Student: The target is a VRR-NUC domain-containing protein from Bacillota, possibly just one domain of it, with this sequence: MLEKDIEARLVRKVRELGGKAYKFESPGTLGVPDRLVCMPEGTAVFVELKAPGKTPRPNQLHRHQELRALGFPVFGCVDSLEAVDAFIGWLDLFCQINSAILSATLELYQDYQEMLDNAV

The starting minibinder is: MKILKMKLKEDLKEDVIEILKKRYDKAEDKEEDLESSDDNDEDKIEDVKQLKKKLKKVIKKVKKGKITYSELYFDIQDIGELRLLPYQR

Predicted complex (target, then binder):
């Protein structure tokens, strides 16, 4: 099992959910996660891929904590096909919750605007 | 309007609870599969137990009606932390 096999499953499964798993690079900043996962309706999640049996380096752990403090989810050690599938299950949940919140609040805003502004 | 500090609308609470319960039920099924498996992987079983515990806690908060939109966002994010612990040696 190679890291490229884990990566291929991640990229495919994210695409099947309607998102994109971009390679993420930040020249001049050590330890940024490997992938930025972007989902419909504006959800962004960072993923660190590892070959089986390998763990994040200290600088990667520091970056992961910084990103989490800013409010981004970070999956910091996706090191198996099963770990990819667990991530996808969580991502689906996260997107469903965020979509429900967005739909409810957008409908309220549009109804109020149409009542007041005549929308011309 | 600072929507992130608002409490959830009542009909949204019901939708959120339904979504979370479906995930909880899947976690219960996964736990049963792992416990009946020949390899009996205790680390994976503990991960699923912690997932169920976190899901139940969020469901309880939503039912109480005091959770805000931002609190829900971060509570769901916290559910993913079980997959993020590095293996230390």
């Amino acid at each position: 099992m190679l890291e490229k096999d884990i990566e291929a499953r991640l990229v495919r499964k994210v695409r099947e959910l309607g998102g994109k798993a971009y390679k993420f690079e930040s020249p001049g900043t050590l330890g940024v996660p490997d992938r930025l996962v972007c989902m419909p309706e504006g959800t962004a999640v960072f993923v660190e891929l590892k070959a089986p049996g390998k763990t994040p380096r200290p600088n990667q752990l520091h970056r992961h904590q910084e990103l989490r403090a800013l409010g981004f989810p970070v999956f910091g050690c996706v090191d198996s096909l099963e770990a990819v599938d667990a991530f996808i299950g969580w991502l689906d949940l996260f997107c469903q919750i965020n979509s429900a919140i967005l739909s409810a609040t957008l409908e309220l805003y549009q109804d109020y605007q149409e009542m007041l502004d005549n929308a011309v | 309007m600072k929507i992130l500090k608002m409490k959830l609308k009542e009909d949204l609470k019901e939708d959120v609870i339904e979504i979370l319960k479906k995930r909880y039920d899947k976690a219960e099924d996964k736990e049963e599969d792992l416990e009946s498996s020949d390899d009996n992987d205790e680390d994976k079983i503990e991960d699923v137990k912690q997932l169920k515990k976190k899901l139940k806690k969020v469901i309880k908060k939503v039912k109480k009606g005091k959770i805000t939109y931002s609190e829900l966002y971060f509570d769901i994010q916290d559910i993913g932390e079980l997959r993020l612990l590095p293996y230390q040696r």

Where do they meet?

Tutor: The site is a largely hydrophobic helical face of the target, including Trp90, Leu93, Phe94, Ile97 and Ile101, and a neighbouring loop from Gly71 to Ser80. The binder approaches mainly with its first and third helices. Every structure and binding effect we discuss is computed, with nothing measured in a laboratory.

Student: Binder Ile79, in helix 3, only grazes target Trp90. Is Ile79→Glu likely to reinforce the interaction?

Tutor: No, it is predicted to undermine it severely, and no reliable pose emerges. A carboxylate may be costly beside this hydrophobic face, or isoleucine may support the binder's own fold.

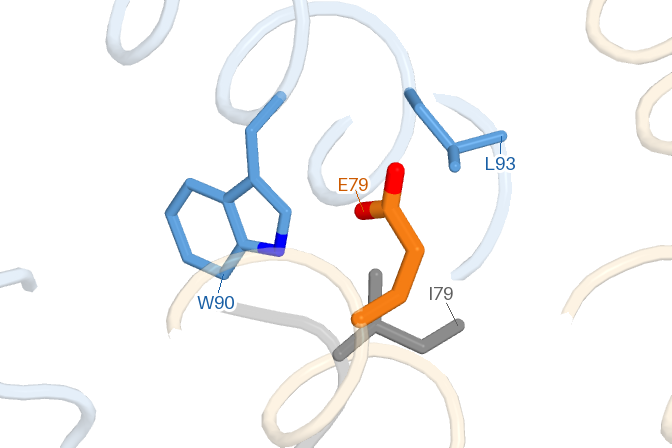
Ile79→Glu near target Trp90 and Leu93, with the old side chain gray, the new one orange and target residues blue. Dashes in these pictures mark polar contacts in a single prediction; the description keeps to bonds found in a majority of the models.

Student: Binder Leu12, in helix 1, rests against target Ala100, Ile101 and Ala104, while Leu55, in helix 2, brushes target Leu93. Where does Leu12→Tyr with Leu55→Gln land relative to the starting design?

Tutor: Far below it in the predictions, without a dependable pose. Tyrosine may be too bulky there, or glutamine may disturb the binder's core; this mutant cannot separate the two.

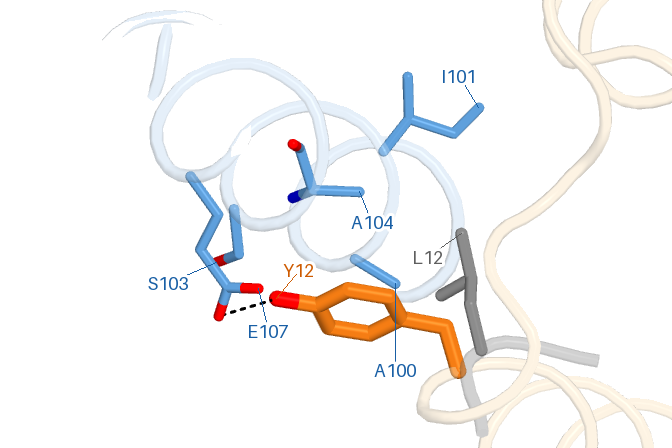
Leu12→Tyr beside target Ala100, Ile101 and Ala104.

Student: Next come Asp11→Lys, Ile76→Val and Gln88→Arg. Binder Ile76, in helix 3, lies against target Leu93, Phe94 and Ile97, and its backbone hydrogen-bonds to target Trp90. The other two have no lasting contact. Does this improve, impair or maintain binding?

Tutor: It likely improves it, and all three replacements carry forward. Val76 keeps the same partners with a smaller hydrophobic side chain, Lys11 grazes target Glu107, and Arg88 makes no lasting contact. Added positive charge might suit the acidic target residues nearby, but no replacement can be credited alone.

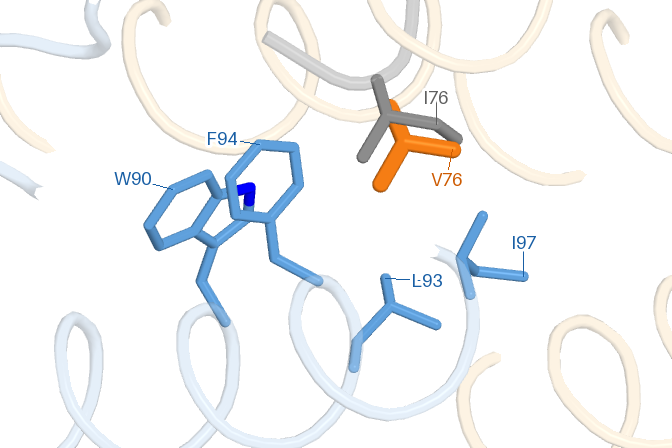
Ile76→Val among target Trp90, Leu93, Phe94 and Ile97.

Student: Binder Arg83, in helix 3, touches target Ala86. What would you expect Arg83→Met to do to binding strength?

Tutor: Probably strengthen it, and this becomes the best design so far. Met83 settles against target Gly89 and Trp90, and binder Leu84 gains target Ala86. Glycine leaves room beside the tryptophan ring, which plausibly suits a flexible nonpolar chain better than a charged one.

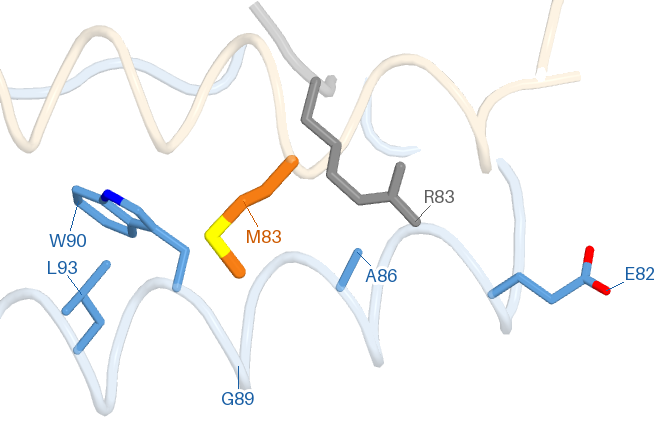
Arg83→Met near target Ala86, Gly89 and Trp90.

Student: Binder Leu12 now touches target Ala100 and Ala104. Arg89, at the binder's tail, touches target Ser80 and forms a salt bridge with target Glu82. Is Leu12→Asn with Arg89→Leu likely to reinforce the interaction?

Tutor: No, it is likely left about as is, so neither is kept. Asn12 retains only target Ala104, while Leu89 trades the salt bridge for contact with target Pro52 and Asp79, keeping Ser80. Both positions may be tolerant, or a loss may offset a gain.

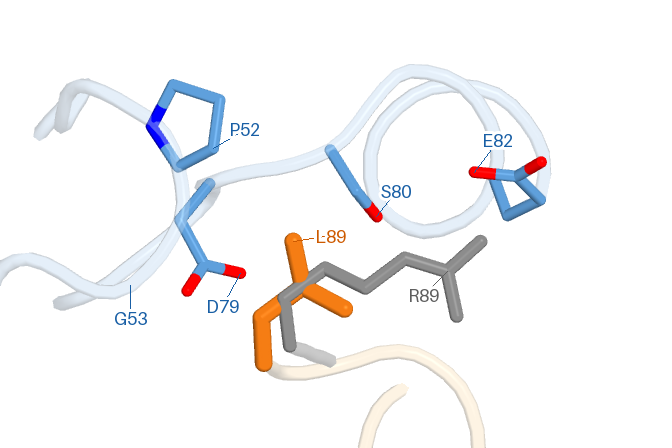
Arg89→Leu near target Pro52, Asp79, Ser80 and Glu82.

Student: Binder Ile79 skims target Trp90 and Leu93. Where does Ile79→Ala land relative to the best design so far?

Tutor: Below it, as predicted. Ala79 has no lasting target contact, and in helix 1, Leu12 loses target Ala104 and Ile19 moves from target Ile97 to Leu93. Since both alanine and glutamate fare poorly, isoleucine's hydrophobic bulk may hold the surrounding interface in position.

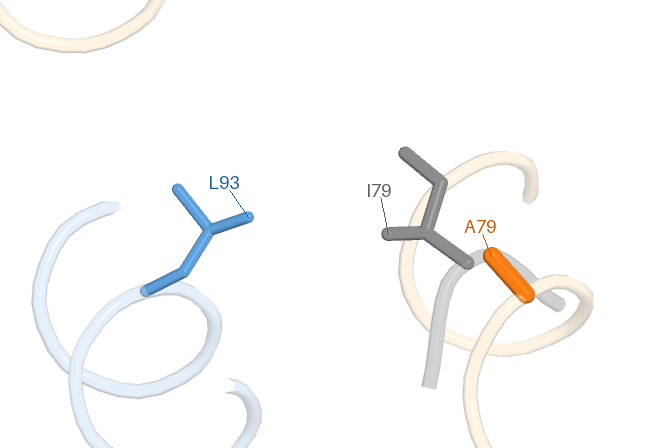
Ile79→Ala near target Leu93.

Student: Binder Val16, in helix 1, touches target Ile97; Val76 meets target Trp90, Leu93, Phe94 and Ile97; and Arg88 now touches target Cys77 and hydrogen-bonds to its backbone. Estimate how Val16→Glu, Val76→Glu and Arg88→Trp affect binding.

Tutor: They likely impair it greatly, leaving no credible pose. Burying carboxylates around target Ile97 would strip their water without supplying a countercharge. That is a plausible cause, though the tryptophan could contribute.

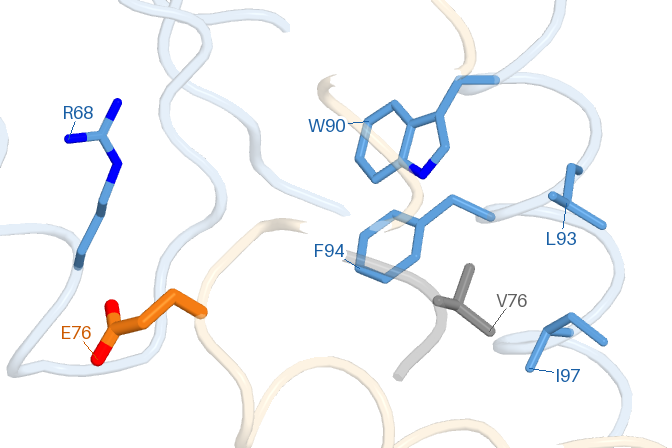
Val76→Glu near target Leu93, Phe94 and Ile97, with the mutant laid onto the earlier design's pose.

Student: Binder Ile19, in helix 1, lies against target Gln96 and Ile97, and Gly80, in helix 3, just reaches target Phe75 and Trp90. What would you expect from Ile19→Glu with Gly80→Ser?

Tutor: Probably weaker binding. Ser80 makes fuller contact with both rings, but Glu19 touches target Leu93 instead, and binder Val16 loses target Ile97. The charge may displace helix 1, or serine may crowd helix 3.

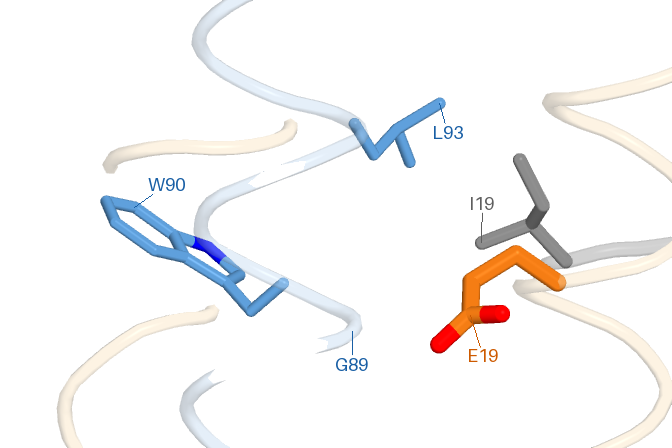
Ile19→Glu near target Gly89, Trp90 and Leu93, with the old binder laid onto the new pose.

Student: In helix 3, binder Glu81 brushes target Arg68, Val74 and Phe75, and Leu84 nestles against target Phe75, Ala86 and Phe87. Binder Arg88 has its hydrogen bond to target Cys77. Are Glu81→Arg, Leu84→Tyr and Arg88→Lys likely to reinforce the interaction?

Tutor: No, they likely undermine it severely. Arg81 loses touch with the target, and Lys88 loses the hydrogen bond. Tyr84 keeps target Phe75 and hydrogen-bonds to the backbone of target Cys77 and Val78, but gives up Ala86 and Phe87. Those bonds may not repay the lost hydrophobic fit, and Arg81 might also be repelled by target Arg68.

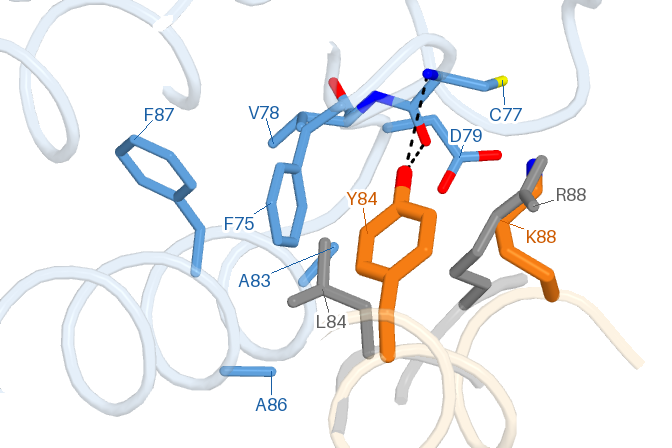
Leu84→Tyr and Arg88→Lys near target Phe75, Cys77, Val78 and Phe87.

Student: Binder Arg89 still meets target Ser80 and pairs with target Glu82. Where does Arg89→His land?

Tutor: About on par in the predictions, and it is not kept. His89 touches target Pro52, and its backbone hydrogen-bonds to target Asp79. As with leucine, the salt bridge seems dispensable, perhaps because it is exposed to water.

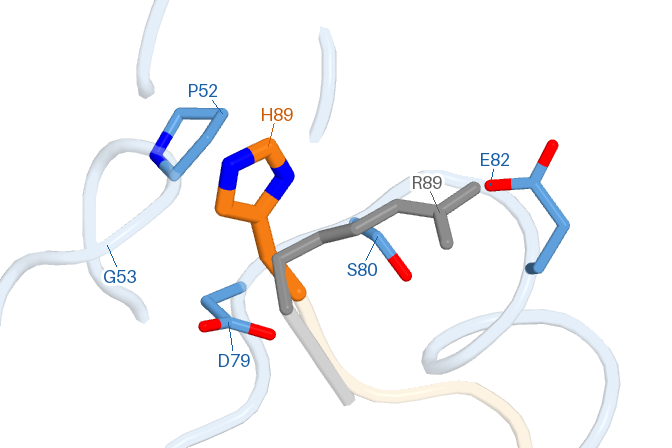
Arg89→His near target Pro52, Asp79, Ser80 and Glu82.

Student: Binder Ile3, near the N-terminus, touches target Thr105. Tyr73, in helix 3, leans on target Phe94 and hydrogen-bonds to the backbone of target Gly71. Binder Gly80 grazes target Phe75 and Trp90. Do Ile3→His, Tyr73→Ser and Gly80→Tyr improve, impair or maintain binding?

Tutor: They likely impair it heavily, and no pose can be trusted. Serine probably lacks the reach to replace Tyr73, while a ring at position 80 may not fit. The individual effects remain unresolved.

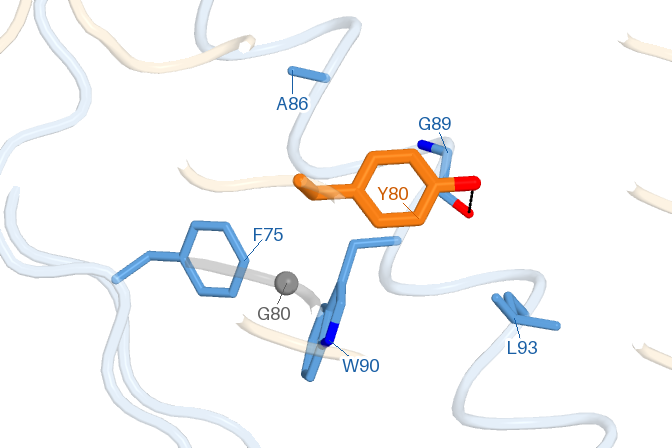
Gly80→Tyr near target Phe75, Trp90 and Leu93.

Student: Binder Lys9, in the loop before helix 1, forms a salt bridge with target Glu107. Arg23, in helix 1, touches target Gly89 and hydrogen-bonds to its backbone. What would you expect Lys9→Asn with Arg23→Thr to do?

Tutor: Probably strengthen binding, and both join the best design so far. Asn9 only brushes target Ala104, and Thr23 target Leu93, while binder Leu12 regains target Ile101. Shorter side chains might let helix 1 settle better, but the contacts do not clearly explain the gain.

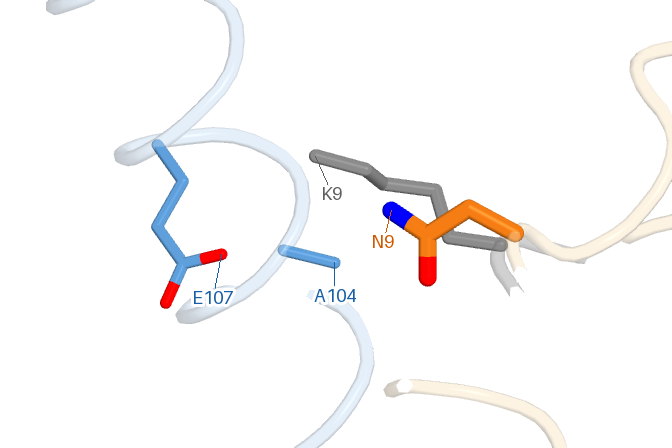
Lys9→Asn near target Ala104 and Glu107.

Student: Binder Leu12 lies against target Ala100, Ile101 and Ala104; Lys26, in helix 1, skims target Asp92; and Leu72, in helix 3, covers target Ile97. Are Leu12→Phe, Lys26→Gln and Leu72→Gly likely to reinforce the interaction?

Tutor: No, a large loss is predicted, with no convincing pose. Glycine removes a hydrophobic contact and tends to destabilize helices. Both mutants with an aromatic residue at position 12 fare badly, unlike the one with asparagine, which suggests limited room, although each has other replacements.

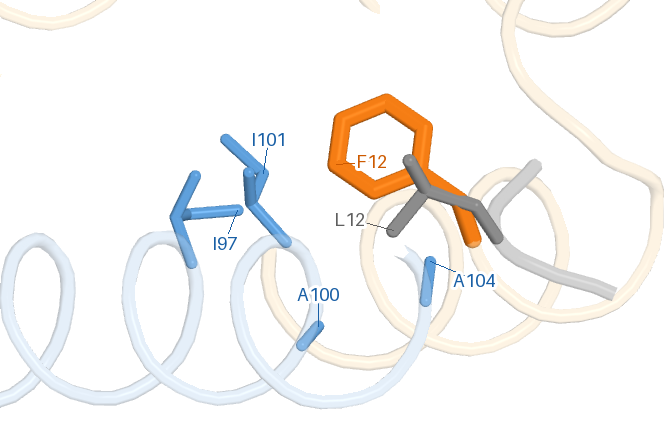
Leu12→Phe near target Ala100, Ile101 and Ala104, with the mutant laid onto the earlier design's pose.

Student: Binder Gln77, in helix 3, touches target Pro73 and hydrogen-bonds to the backbone of target Gly71. Binder Arg89 now has no lasting contact. Where does Gln77→Met with Arg89→Asn land?

Tutor: It is predicted to fall below the best design so far. Met77 keeps target Pro73 and adds Phe94 but loses the hydrogen bond, while Asn89 hydrogen-bonds to target Asp79. Given the earlier tolerance at position 89, losing glutamine's polar anchor is the likelier cause.

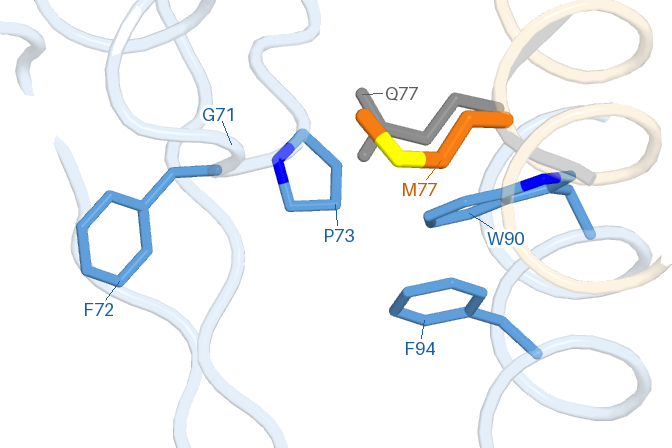
Gln77→Met near target Gly71, Pro73 and Phe94.

Student: In helix 3, binder Tyr69 touches target Ile101, Glu81 grazes target Phe75, and Leu84 meets target Phe75, Ala86 and Phe87. Estimate the effect of Tyr69→Asp, Glu81→Leu and Leu84→Tyr.

Tutor: They likely impair binding. Asp69 still touches target Ile101, a poor partner for a charge, and Leu81 makes no lasting contact. Tyr84 again abandons target Ala86 and Phe87, hydrogen-bonding to the backbone of target Gly76 and Cys77. Leucine may fit better, though position 81 changes in both Tyr84 mutants.

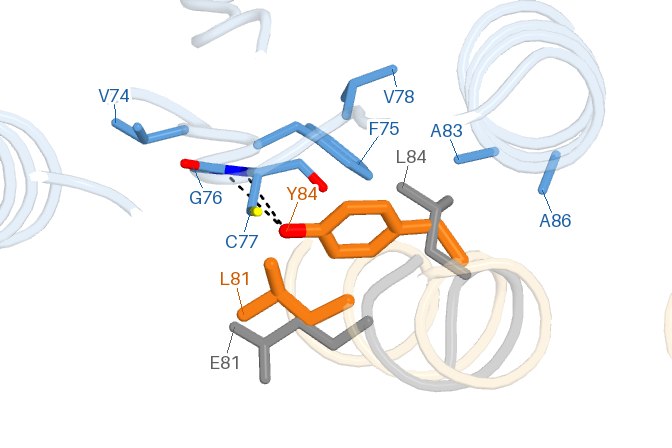
Leu84→Tyr and Glu81→Leu near target Phe75, Gly76, Cys77 and Val78.

Student: Binder Asp15, in helix 1, brushes target Ala100. In helix 3, Phe74 rests on target Gly71, and Val76 meets target Trp90, Leu93, Phe94 and Ile97. What would you expect from Asp15→Asn, Phe74→Tyr and Val76→Ser?

Tutor: Probably weaker binding. Asn15 only skims target Gln96, and Tyr74 loosens its contact with target Gly71. Ser76 keeps the backbone hydrogen bond to target Trp90 but loses the hydrophobic contacts. Alongside the glutamate mutant, this suggests position 76 needs a nonpolar side chain.

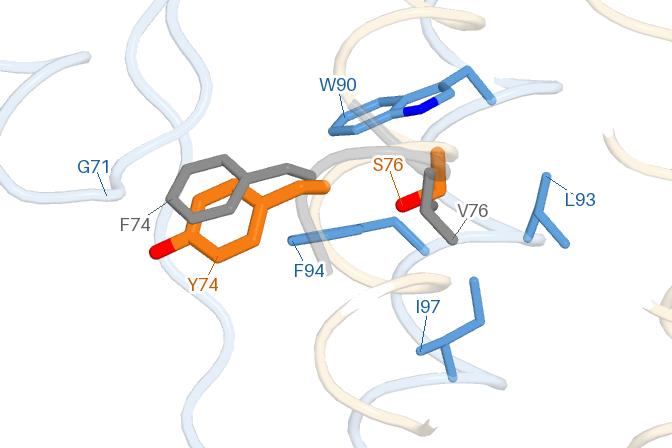
Val76→Ser and Phe74→Tyr near target Gly71, Trp90, Leu93, Phe94 and Ile97.

Student: Which design comes out best overall?

Tutor: The one combining Lys9→Asn, Asp11→Lys, Arg23→Thr, Ile76→Val, Arg83→Met and Gln88→Arg. It is predicted to be far better than the start, with a confidently modelled interface: MKILKMKLNEKLKEDVIEILKKTYDKAEDKEEDLESSDDNDEDKIEDVKQLKKKLKKVIKKVKKGKITYSELYFDVQDIGELMLLPYRR

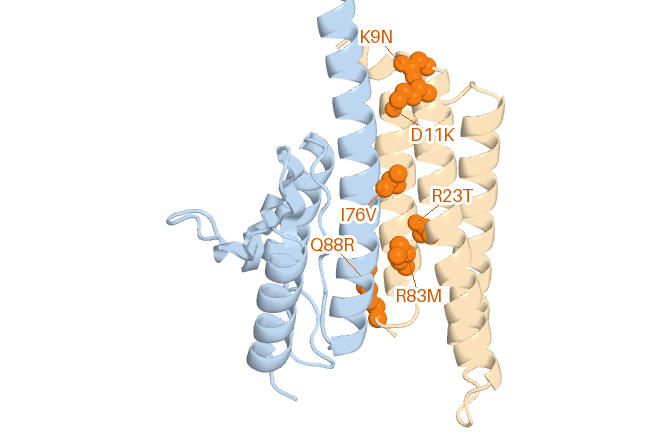
The whole final complex, with the target pale blue, the binder pale orange and side chains differing from the start as orange spheres.

Student: What does this target want from a binder?

Tutor: The predictions favor hydrophobic cover of its helical face. Binder Val16, Ile19, Leu72 and Val76 surround target Ile97, while binder Leu12 and Tyr69 meet target Ile101. Binder Met83 suits target Gly89 and Trp90, and binder Leu84 fits against target Phe75, Ala86 and Phe87. Binder Ile79 is worth retaining despite its slight contact. At the target's loop, the favored designs keep binder Tyr73 and Gln77 hydrogen-bonded to the backbone of target Gly71, whereas salt bridges at the rim appear optional.

The predictions argue against glutamate or alanine at binder position 79. More tentatively, because those replacements come in combinations, they disfavor acidic residues at 16, 19, 69 and 76, serine at 73 or 76, glycine at 72, and aromatic rings at 12, 80 and 84.